Side-chain substitutions in an antibody Fv against a DUF7768 protein

The target was a DUF7768 domain-containing protein from Lachnospiraceae, possibly a single domain of it: MKKVFISSPFRGDVECNTEKARGYSRAAYEEGCIPIAPHLLFPQFLNEDEEKERAAGIAMGLELMLDCDEVWVFGTATEGMEQEIRFAVEHGKHLWFKELPEGGAEL

The starting binder was an antibody Fv with these heavy and light variable domains: VH: QVQLVQSGAEVKKPGASVKVSCKAFGYTFTRSSLHWVRQAPGQGLEWVGWILPLIGITRYAQKFQGRVTMTRDTSISTAYMELSRLRSDDTAVYYCAREADGLIFGPLQYWGQGTMVTVSS VL: DIQMTQSPSSVSASVGDRVTIACQASQSISDYLNWYQQRPGKAPQLLIYKATSLQSGVPSRFSGSGSGTDFTLTINSLQPEDFATYYCQQFYSRLYTFGGGTKLEIK

This is the structural model for those sequences.
Amino acid sequence: MKKVFISSPFRGDVECNTEKARGYSRAAYEEGCIPIAPHLLFPQFLNEDEEKERAAGIAMGLELMLDCDEVWVFGTATEGMEQEIRFAVEHGKHLWFKELPEGGAEL
Amino acid sequence: QVQLVQSGAEVKKPGASVKVSCKAFGYTFTRSSLHWVRQAPGQGLEWVGWILPLIGITRYAQKFQGRVTMTRDTSISTAYMELSRLRSDDTAVYYCAREADGLIFGPLQYWGQGTMVTVSS
Amino acid sequence: DIQMTQSPSSVSASVGDRVTIACQASQSISDYLNWYQQRPGKAPQLLIYKATSLQSGVPSRFSGSGSGTDFTLTINSLQPEDFATYYCQQFYSRLYTFGGGTKLEIK
């Protein structure tokens, strides 16, 4: 079963972005993939407002990306997402700019 | 409405260099990769390499490593492929191509018209 | 590099025939395989992506199958416009490779 890294916005409207990320992860499940969404996991116990903890979350997310087969990018690319895109390219990951067909999350 | 428009045909002597351009229209140039693929007369398709315009990273087929350089100018949405130390077996049509919408390093959906490069003495 | 072997190198067939073209990868590429059609004097056109998915506008008489190392393009009920050269291409790695091509000629 393919593992797919979910790259999507988190900062800004956190509640809205989290709900969208759940939808993106559901889409990966429906395609028979294992969604890896660090921004649905790490904020449960790390504080994004503390720079050390944000940096740790990013680093741990990139470690998880190394074990993924694909990276799926949703929405407008943020600074954090551009970092994930660069890392994915540098490590030979298959990269998708995804959009949901029926008025799902925006790209 | 995605369109890739390439520079015109080139005739070169062995040992020279050639630089082919590919101007992109109808999409955000920096949110896709761009590939170069060549085809010698009567032969199959041969992948040369890609560039990711966002950050300027490139990757080349082993056969071309050291002879090919791919660059871009994001201000005019144009990619370039330069092939040096030309040999007669570099005679080919050179295509630029972009992946299908959404997939970076994916299937090549959009192709330029091709640029014939002839290397003869 | 991942090597792609196509067979046969050419096929003569009649309108209405069923034609099968094979492609074999030197290592597993999962479903990261594309098929292209190229008519004489034209740039290649994407036909099938991810082994089985028809590109928009491609007739349903075309189908792709396979996973891992062995892949097949099938054309059911061959039409006059289908006489062309067909290429498989892997995109599992960042180093793309094409098969040698299969020329489909009218009998």

The site comprised a helical face of the target (Glu82, Ile85, Arg86, Val89, Glu90), strand residues (Val73, His94, Leu95, Trp96, Phe97) and loop residues (Gly75, Ala77, Gly92, Lys93, Lys98). Binder residues carry the prefix H: for the heavy chain or L: for the light chain, and target residues carry none. Numbering is sequential along each chain and follows no antibody scheme. All structures and effects on binding described here were predicted by computation, and none was measured in a laboratory.

Round 1. H:Ile55Val, in CDR-H2, left predicted binding about the same, and the starting design was retained. The substitution shortened a branched hydrophobic side chain by one carbon. Neither version of the Fv could be placed reliably on the target, so there were no contacts to compare.

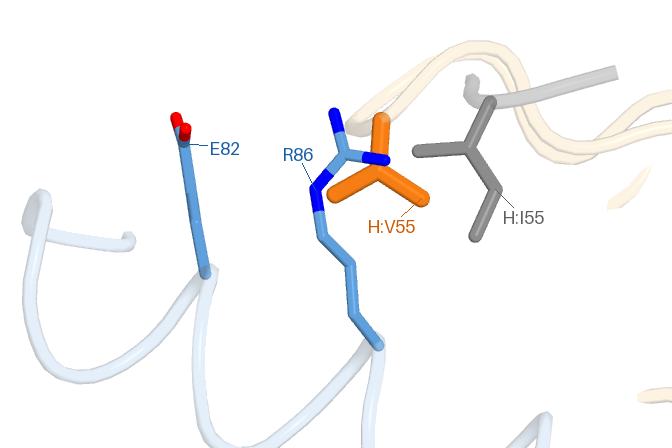
H:Ile55Val with target Glu82 and Arg86; in the close-ups, the old side chain is gray, the new one orange and the target residues blue. In every panel, a dashed line is a polar contact in that particular model; the description keeps to bonds found in a majority of the models.

Round 2. L:Arg94Gln, in CDR-L3, made predicted binding far stronger and was carried forward. The Fv now had a defined position, in which the glutamine formed a hydrogen bond to the backbone of Val89. A shorter, neutral amide may have suited this end of the helix better than a long, positively charged side chain, although the uncertain starting model could not show what the arginine had been doing.

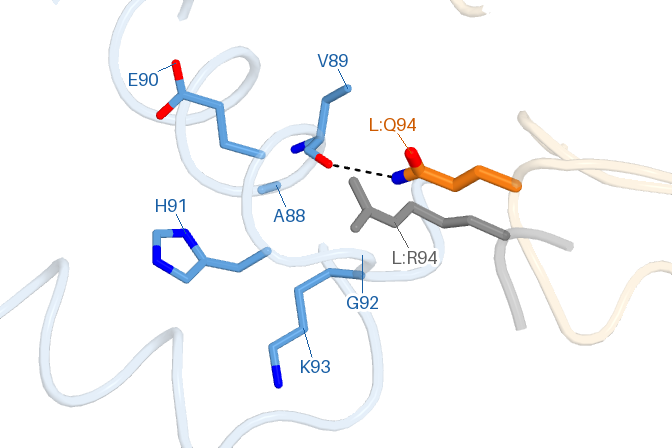
L:Arg94Gln with the target segment from Ala88 to Lys93, including Val89.

Round 3. With H:Phe105Val, in CDR-H3, computed binding was essentially unchanged, and phenylalanine stayed. Its ring had rested against Val89, whereas valine only grazed His94. Elsewhere, Arg86 gained a hydrogen bond with the H:Ile55 backbone and lost its contact with H:Ile57, so gains and losses may have cancelled.

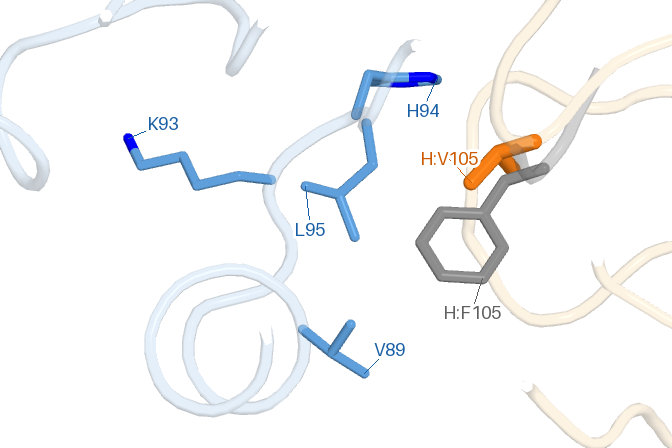
H:Phe105Val with target Val89, Lys93, His94 and Leu95.

Round 4. H:Ser32Asp, in CDR-H1, weakened predicted binding and was dropped. Serine and aspartate each made only marginal contact with Phe97, so the contacts did not explain the result. One possibility was the cost of holding an unpaired carboxylate near a nonpolar ring.

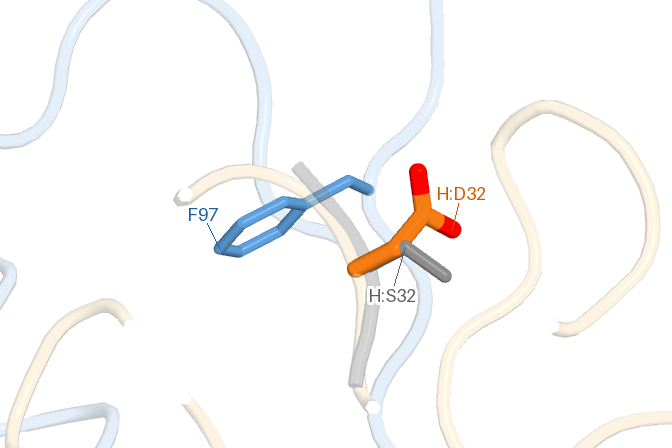
H:Ser32Asp with target Phe97.

Round 5. H:Leu103Val, in CDR-H3, brought computed binding down, and leucine was kept. Both side chains lay against Trp96. Valine is shorter and branches closer to the backbone, so it may have covered the indole ring less well, though no contact was lost outright.

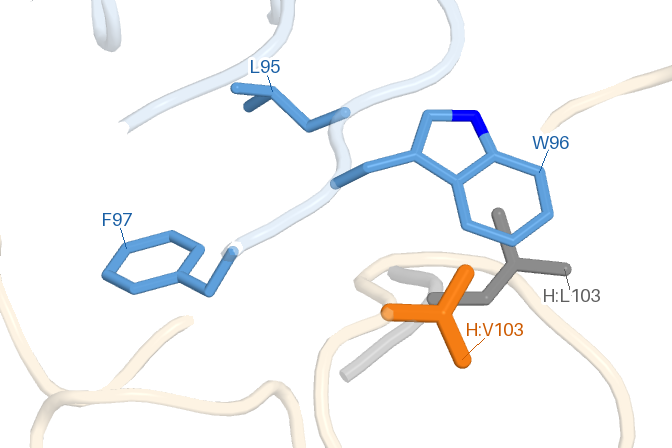
H:Leu103Val with target Leu95, Trp96 and Phe97.

Round 6. H:Leu103Glu gave stronger predicted binding and became part of the best design so far. Glutamate lay against Trp96 as leucine had, while H:Ile57 lost its contact with Arg86, so no new interaction accounted for the gain. The two methylene groups of glutamate could plausibly preserve the packing while its charged tip tolerated water better than a hydrocarbon would.

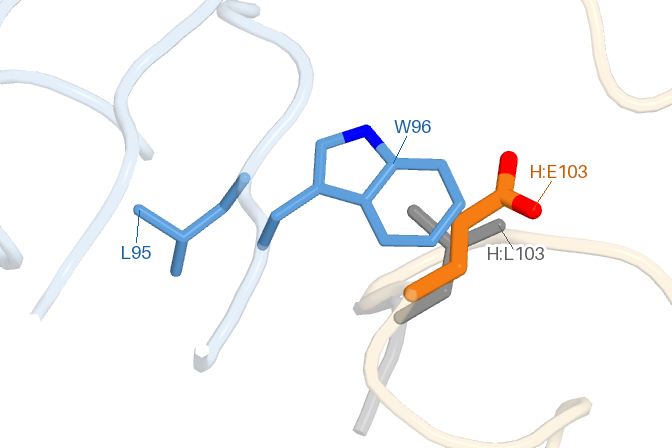
H:Leu103Glu with target Leu95 and Trp96.

Round 7. After H:Phe105Tyr, computed binding went down, and the substitution was set aside. Either ring packed against Val89. The added hydroxyl found no hydrogen-bonding partner on the target and may have been awkward to accommodate, but the contacts themselves showed no difference.

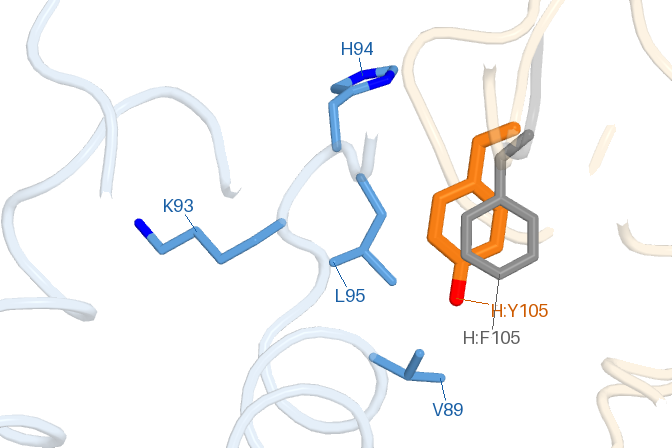
H:Phe105Tyr with target Val89, Lys93, His94 and Leu95.

Round 8. H:Phe105Pro/L:Tyr32Met raised computed binding greatly, and both substitutions were carried forward. Where phenylalanine had touched Val89, H:Pro105 packed against His94 and hydrogen-bonded to it through the binder backbone. In CDR-L1, L:Tyr32 had leaned on His94, which methionine only brushed. H:Glu103 gained a hydrogen bond to His94, the H:Ile55 backbone gained one to Arg86, and H:Leu52 met Phe97, although H:Ile104 stopped packing against Leu95. Proline may have stiffened CDR-H3 in a favorable shape while removal of the tyrosine made room around His94. Neither substitution was tested alone, so the credit belonged to the pair.

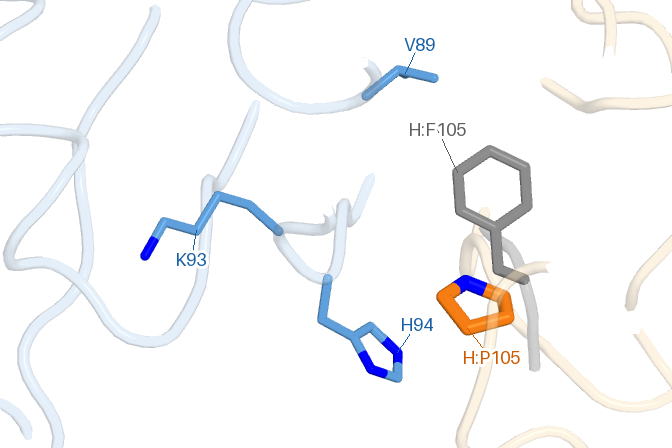
H:Phe105Pro with target Val89, Lys93 and His94.

Round 9. H:Ile55Asp made predicted binding far weaker and was rejected. Isoleucine had spanned Glu82, Ile85 and Arg86 on the helix, with its backbone hydrogen-bonded to Arg86. Aspartate exchanged all of this for a salt bridge to Arg86, while H:Leu54 picked up Ile85 and H:Ile57 picked up Arg86. The charge pair was apparently a poor replacement for nonpolar packing, even on a surface bearing charged residues.

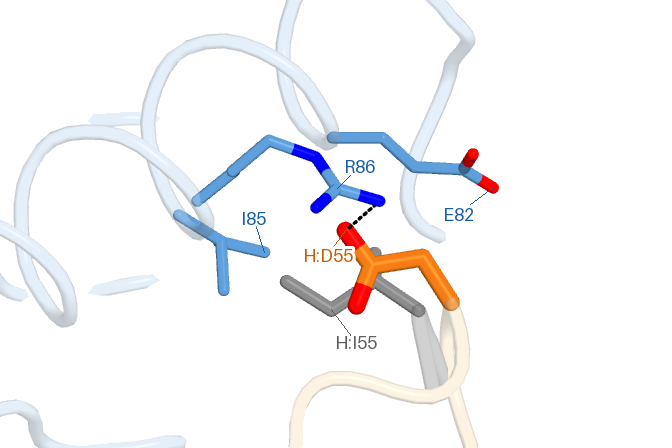
H:Ile55Asp with target Glu82, Ile85 and Arg86.

Round 10. With H:Leu54Phe/H:Pro105Thr, computed binding fell steeply, and neither substitution was kept. H:Leu54 in CDR-H2 had bridged Ala77 and Phe97; phenylalanine held on to Ala77 but traded Phe97 for Glu82 and Ile85. Threonine lost the packing and backbone hydrogen bond that proline had made with His94, while H:Ile104 regained its packing against Leu95. Either change, or both, could have caused the fall.

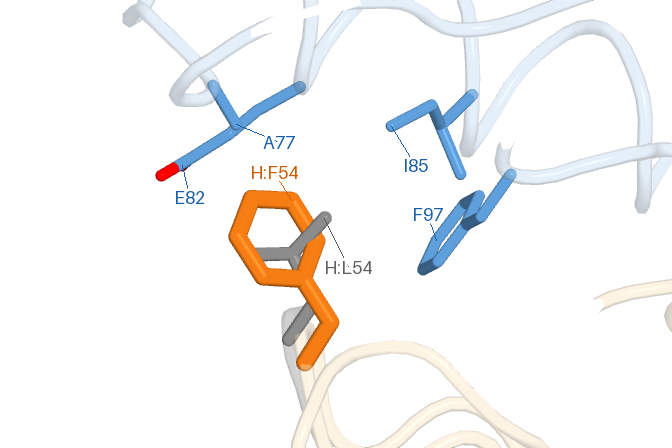
H:Leu54Phe with target Ala77, Glu82, Ile85 and Phe97.

Round 11. H:Asp101Asn/H:Glu103Gln, which turned two CDR-H3 acids into amides, left predicted binding level with the best design so far and was not adopted. Both residues at H:101 only skimmed Trp96 and Phe97. Glutamine kept the Trp96 contact but gave up glutamate's packing and hydrogen bond with His94. The H:Pro105 backbone also lost its bond to His94, while H:Ile104 gained packing against Leu95. The two charges and these two bonds thus seemed dispensable, at least in this combination.

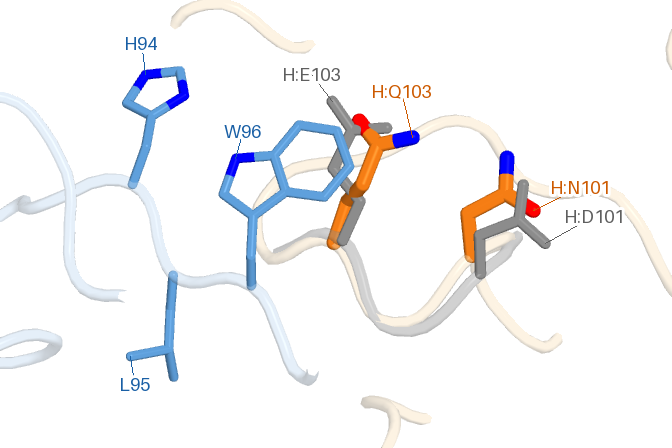
H:Asp101Asn/H:Glu103Gln with target His94, Leu95 and Trp96.

Round 12. H:Gly102Trp, in CDR-H3, led to weaker predicted binding, so glycine remained. The main-chain hydrogen bond between this position and the Phe97 backbone survived, and the indole added packing against Phe97. The contacts therefore did not account for the loss. Glycine allows backbone angles that strain other residues, which may have mattered where the loop paired with the target strand.

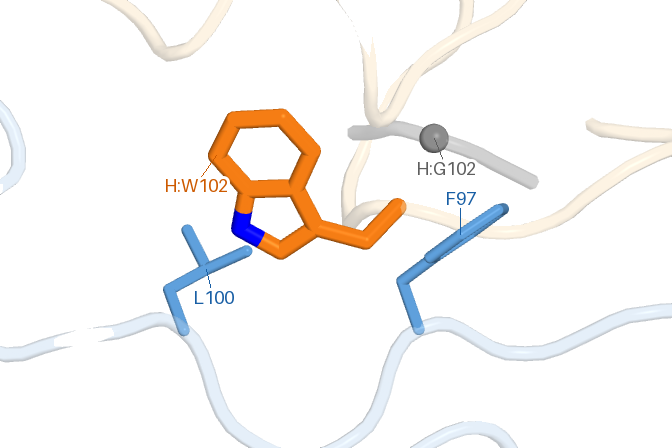
H:Gly102Trp with target Phe97 and Leu100.

Round 13. H:Leu54Phe/H:Ile55Val lowered computed binding and was not carried forward. This time phenylalanine kept both Ala77 and Phe97 and added Ile85. Valine retained Glu82, Ile85 and the backbone hydrogen bond to Arg86, but no longer packed against that arginine. A larger residue beside a smaller one may have fitted the surface less well than the original pair, though their separate effects were unresolved.

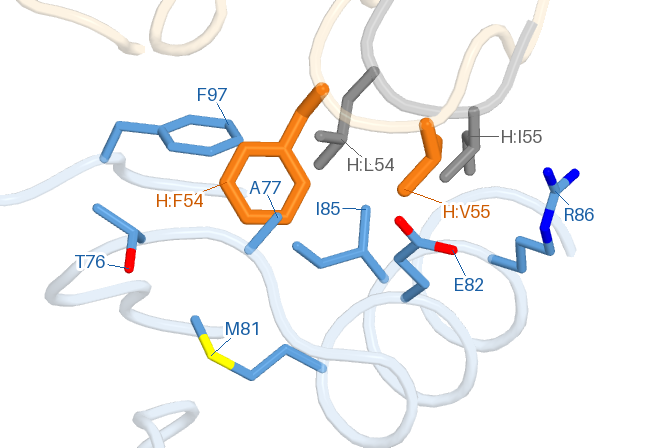
H:Leu54Phe/H:Ile55Val with target residues including Ala77, Glu82, Ile85, Arg86 and Phe97.

Round 14. H:Thr30Phe/H:Arg31Trp, in CDR-H1, gave much weaker predicted binding and was discarded. Threonine had scarcely reached Phe97, and phenylalanine made no consistent target contact. Arginine had lain against Phe97 while hydrogen-bonding to the backbones of Gly75 and Lys98. Tryptophan spread over Gly75, Thr76, Phe97, Leu100 and Pro101 but made neither bond. Loss of those polar anchors was a likely cause, although the unpartnered ring at H:30 could also have contributed.

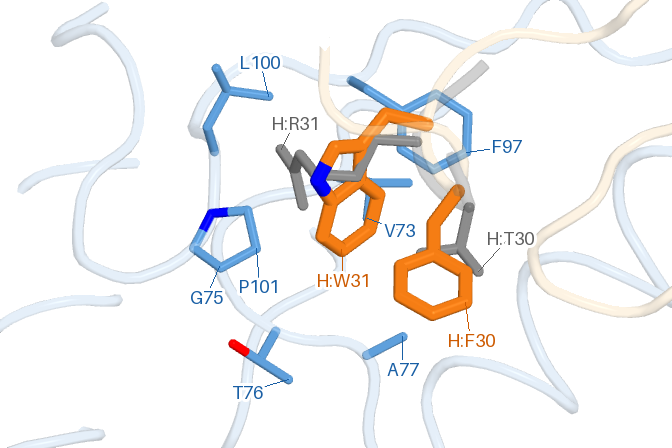
H:Thr30Phe/H:Arg31Trp with target residues including Gly75, Thr76, Phe97, Leu100 and Pro101.

Round 15. H:Leu54His sent computed binding sharply down, and leucine stayed. Histidine still packed against Ala77 and added a hydrogen bond to its backbone, and H:Ile57 gained contact with Arg86. However, leucine's contact with Phe97 disappeared. The result suggested that a nonpolar bridge between Ala77 and Phe97 was worth more than the new polar bond.

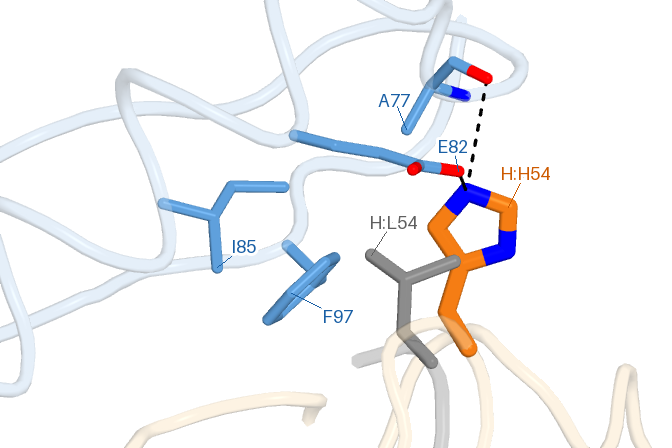
H:Leu54His with target Ala77, Glu82, Ile85 and Phe97.

Round 16. H:Ile55Leu made little difference to predicted binding, and the best design so far kept isoleucine. Leucine covered the same Glu82, Ile85 and Arg86 surface. The backbone hydrogen bond to Arg86 was absent, while H:Ile57 came to rest against that residue. Size and hydrophobicity appeared to matter more here than the exact branching.

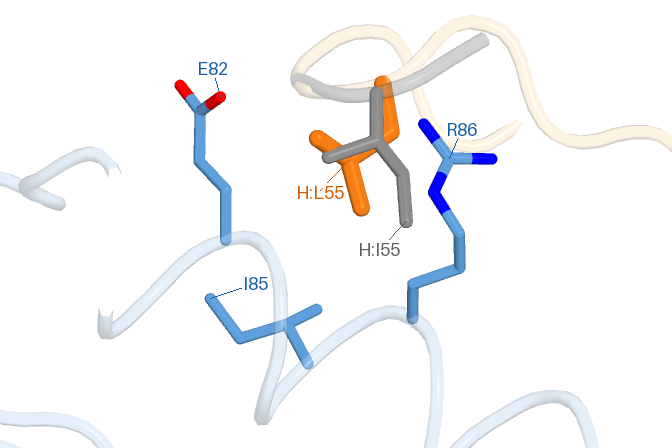
H:Ile55Leu with target Glu82, Ile85 and Arg86.

Round 17. With H:Ile55Trp, predicted binding was far weaker, and the substitution was dropped. The indole touched Ala77, Met81, Glu82 and Ile85 and hydrogen-bonded to Glu82; the backbone bond to Arg86 persisted, though packing against it did not. H:Ile57, H:Arg59 and H:Ile104 also gained packing. Against this, H:Arg31 lost its bond to the Lys98 backbone, H:Leu54 left Phe97, and H:Glu103 lost its bond to His94. The bulky ring probably won its local contacts by shifting other parts of the interface.

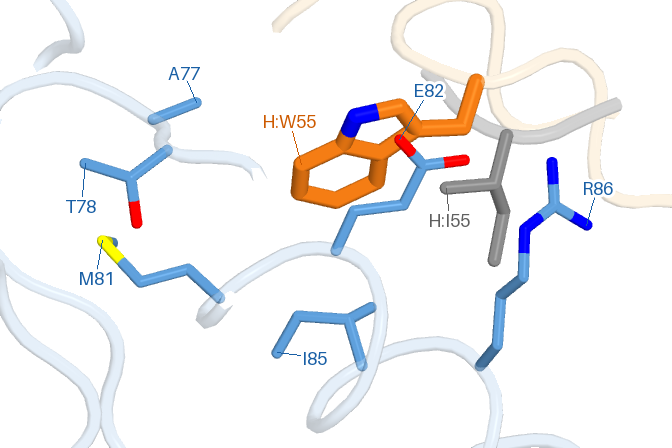
H:Ile55Trp with target Ala77, Thr78, Met81, Glu82, Ile85 and Arg86.

Round 18. H:Ile55Ala reduced computed binding and was not kept. Alanine preserved the backbone hydrogen bond to Arg86, and H:Ile57 gained contact with that residue, but the methyl group did not replace isoleucine's packing across Glu82, Ile85 and Arg86. Together with the leucine variant, this implied that filling the helical surface counted for more than the backbone bond.

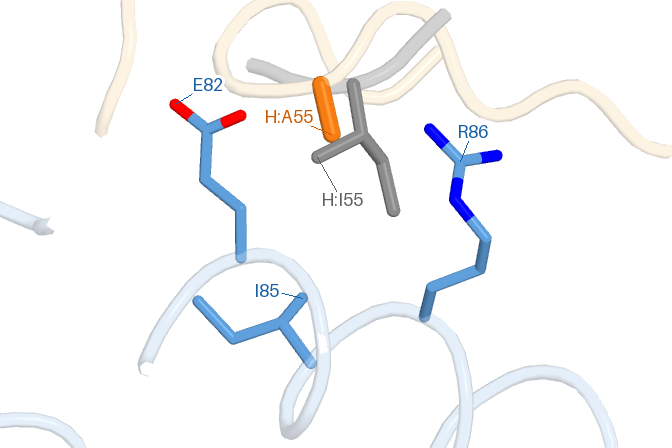
H:Ile55Ala with target Glu82, Ile85 and Arg86.

The best design overall was that of round 8, carrying H:Leu103Glu/H:Phe105Pro/L:Tyr32Met/L:Arg94Gln. Its predicted binding was far stronger than that of the starting design, and its interface was modelled with confidence.

Its sequences were: VH: QVQLVQSGAEVKKPGASVKVSCKAFGYTFTRSSLHWVRQAPGQGLEWVGWILPLIGITRYAQKFQGRVTMTRDTSISTAYMELSRLRSDDTAVYYCAREADGEIPGPLQYWGQGTMVTVSS VL: DIQMTQSPSSVSASVGDRVTIACQASQSISDMLNWYQQRPGKAPQLLIYKATSLQSGVPSRFSGSGSGTDFTLTINSLQPEDFATYYCQQFYSQLYTFGGGTKLEIK

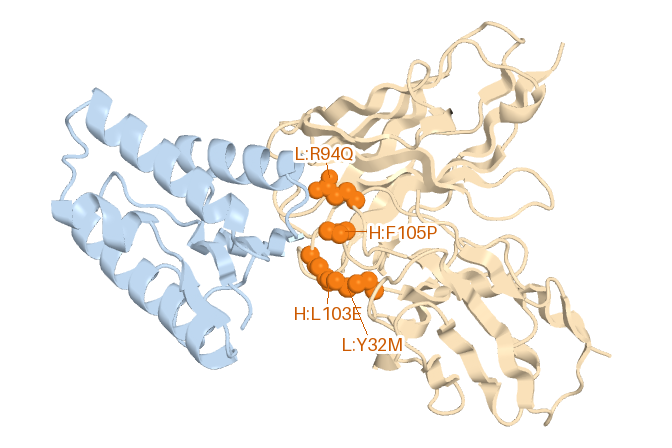
The whole final complex, with the target pale blue, the binder pale orange and the side chains that differ from the start as orange spheres.

The predictions favored a binder that engaged both the target strand and the helix. Along the strand, H:Gly102 and H:Ile104 paired backbone to backbone with Phe97 and Leu95. Position H:103 did best against Trp96 with a long polar side chain, either glutamate or, alongside H:Asn101, glutamine. H:Pro105, in combination with L:Met32, suited His94. Around Phe97, the favored arrangement included leucines at H:52 and H:54, and an arginine at H:31 that also bonded to the target backbone.

On the helix, the predictions called for a medium-sized aliphatic residue, isoleucine or leucine, at H:55. H:Trp50 and H:Ile57 covered Val89 and H:Arg59 bonded to its backbone, although these three were never varied. Glutamine at L:94 also bonded to that backbone and was strongly preferred to arginine.

The predictions disfavored aspartate, tryptophan or alanine at H:55, histidine at H:54, aspartate at H:32, tryptophan at H:102, valine at H:103 and tyrosine at H:105. Aromatic residues at H:30 and H:31 together, and both pairs containing H:Phe54, also fared poorly. An added ring, salt bridge or hydrogen bond was generally not worth giving up an existing close fit.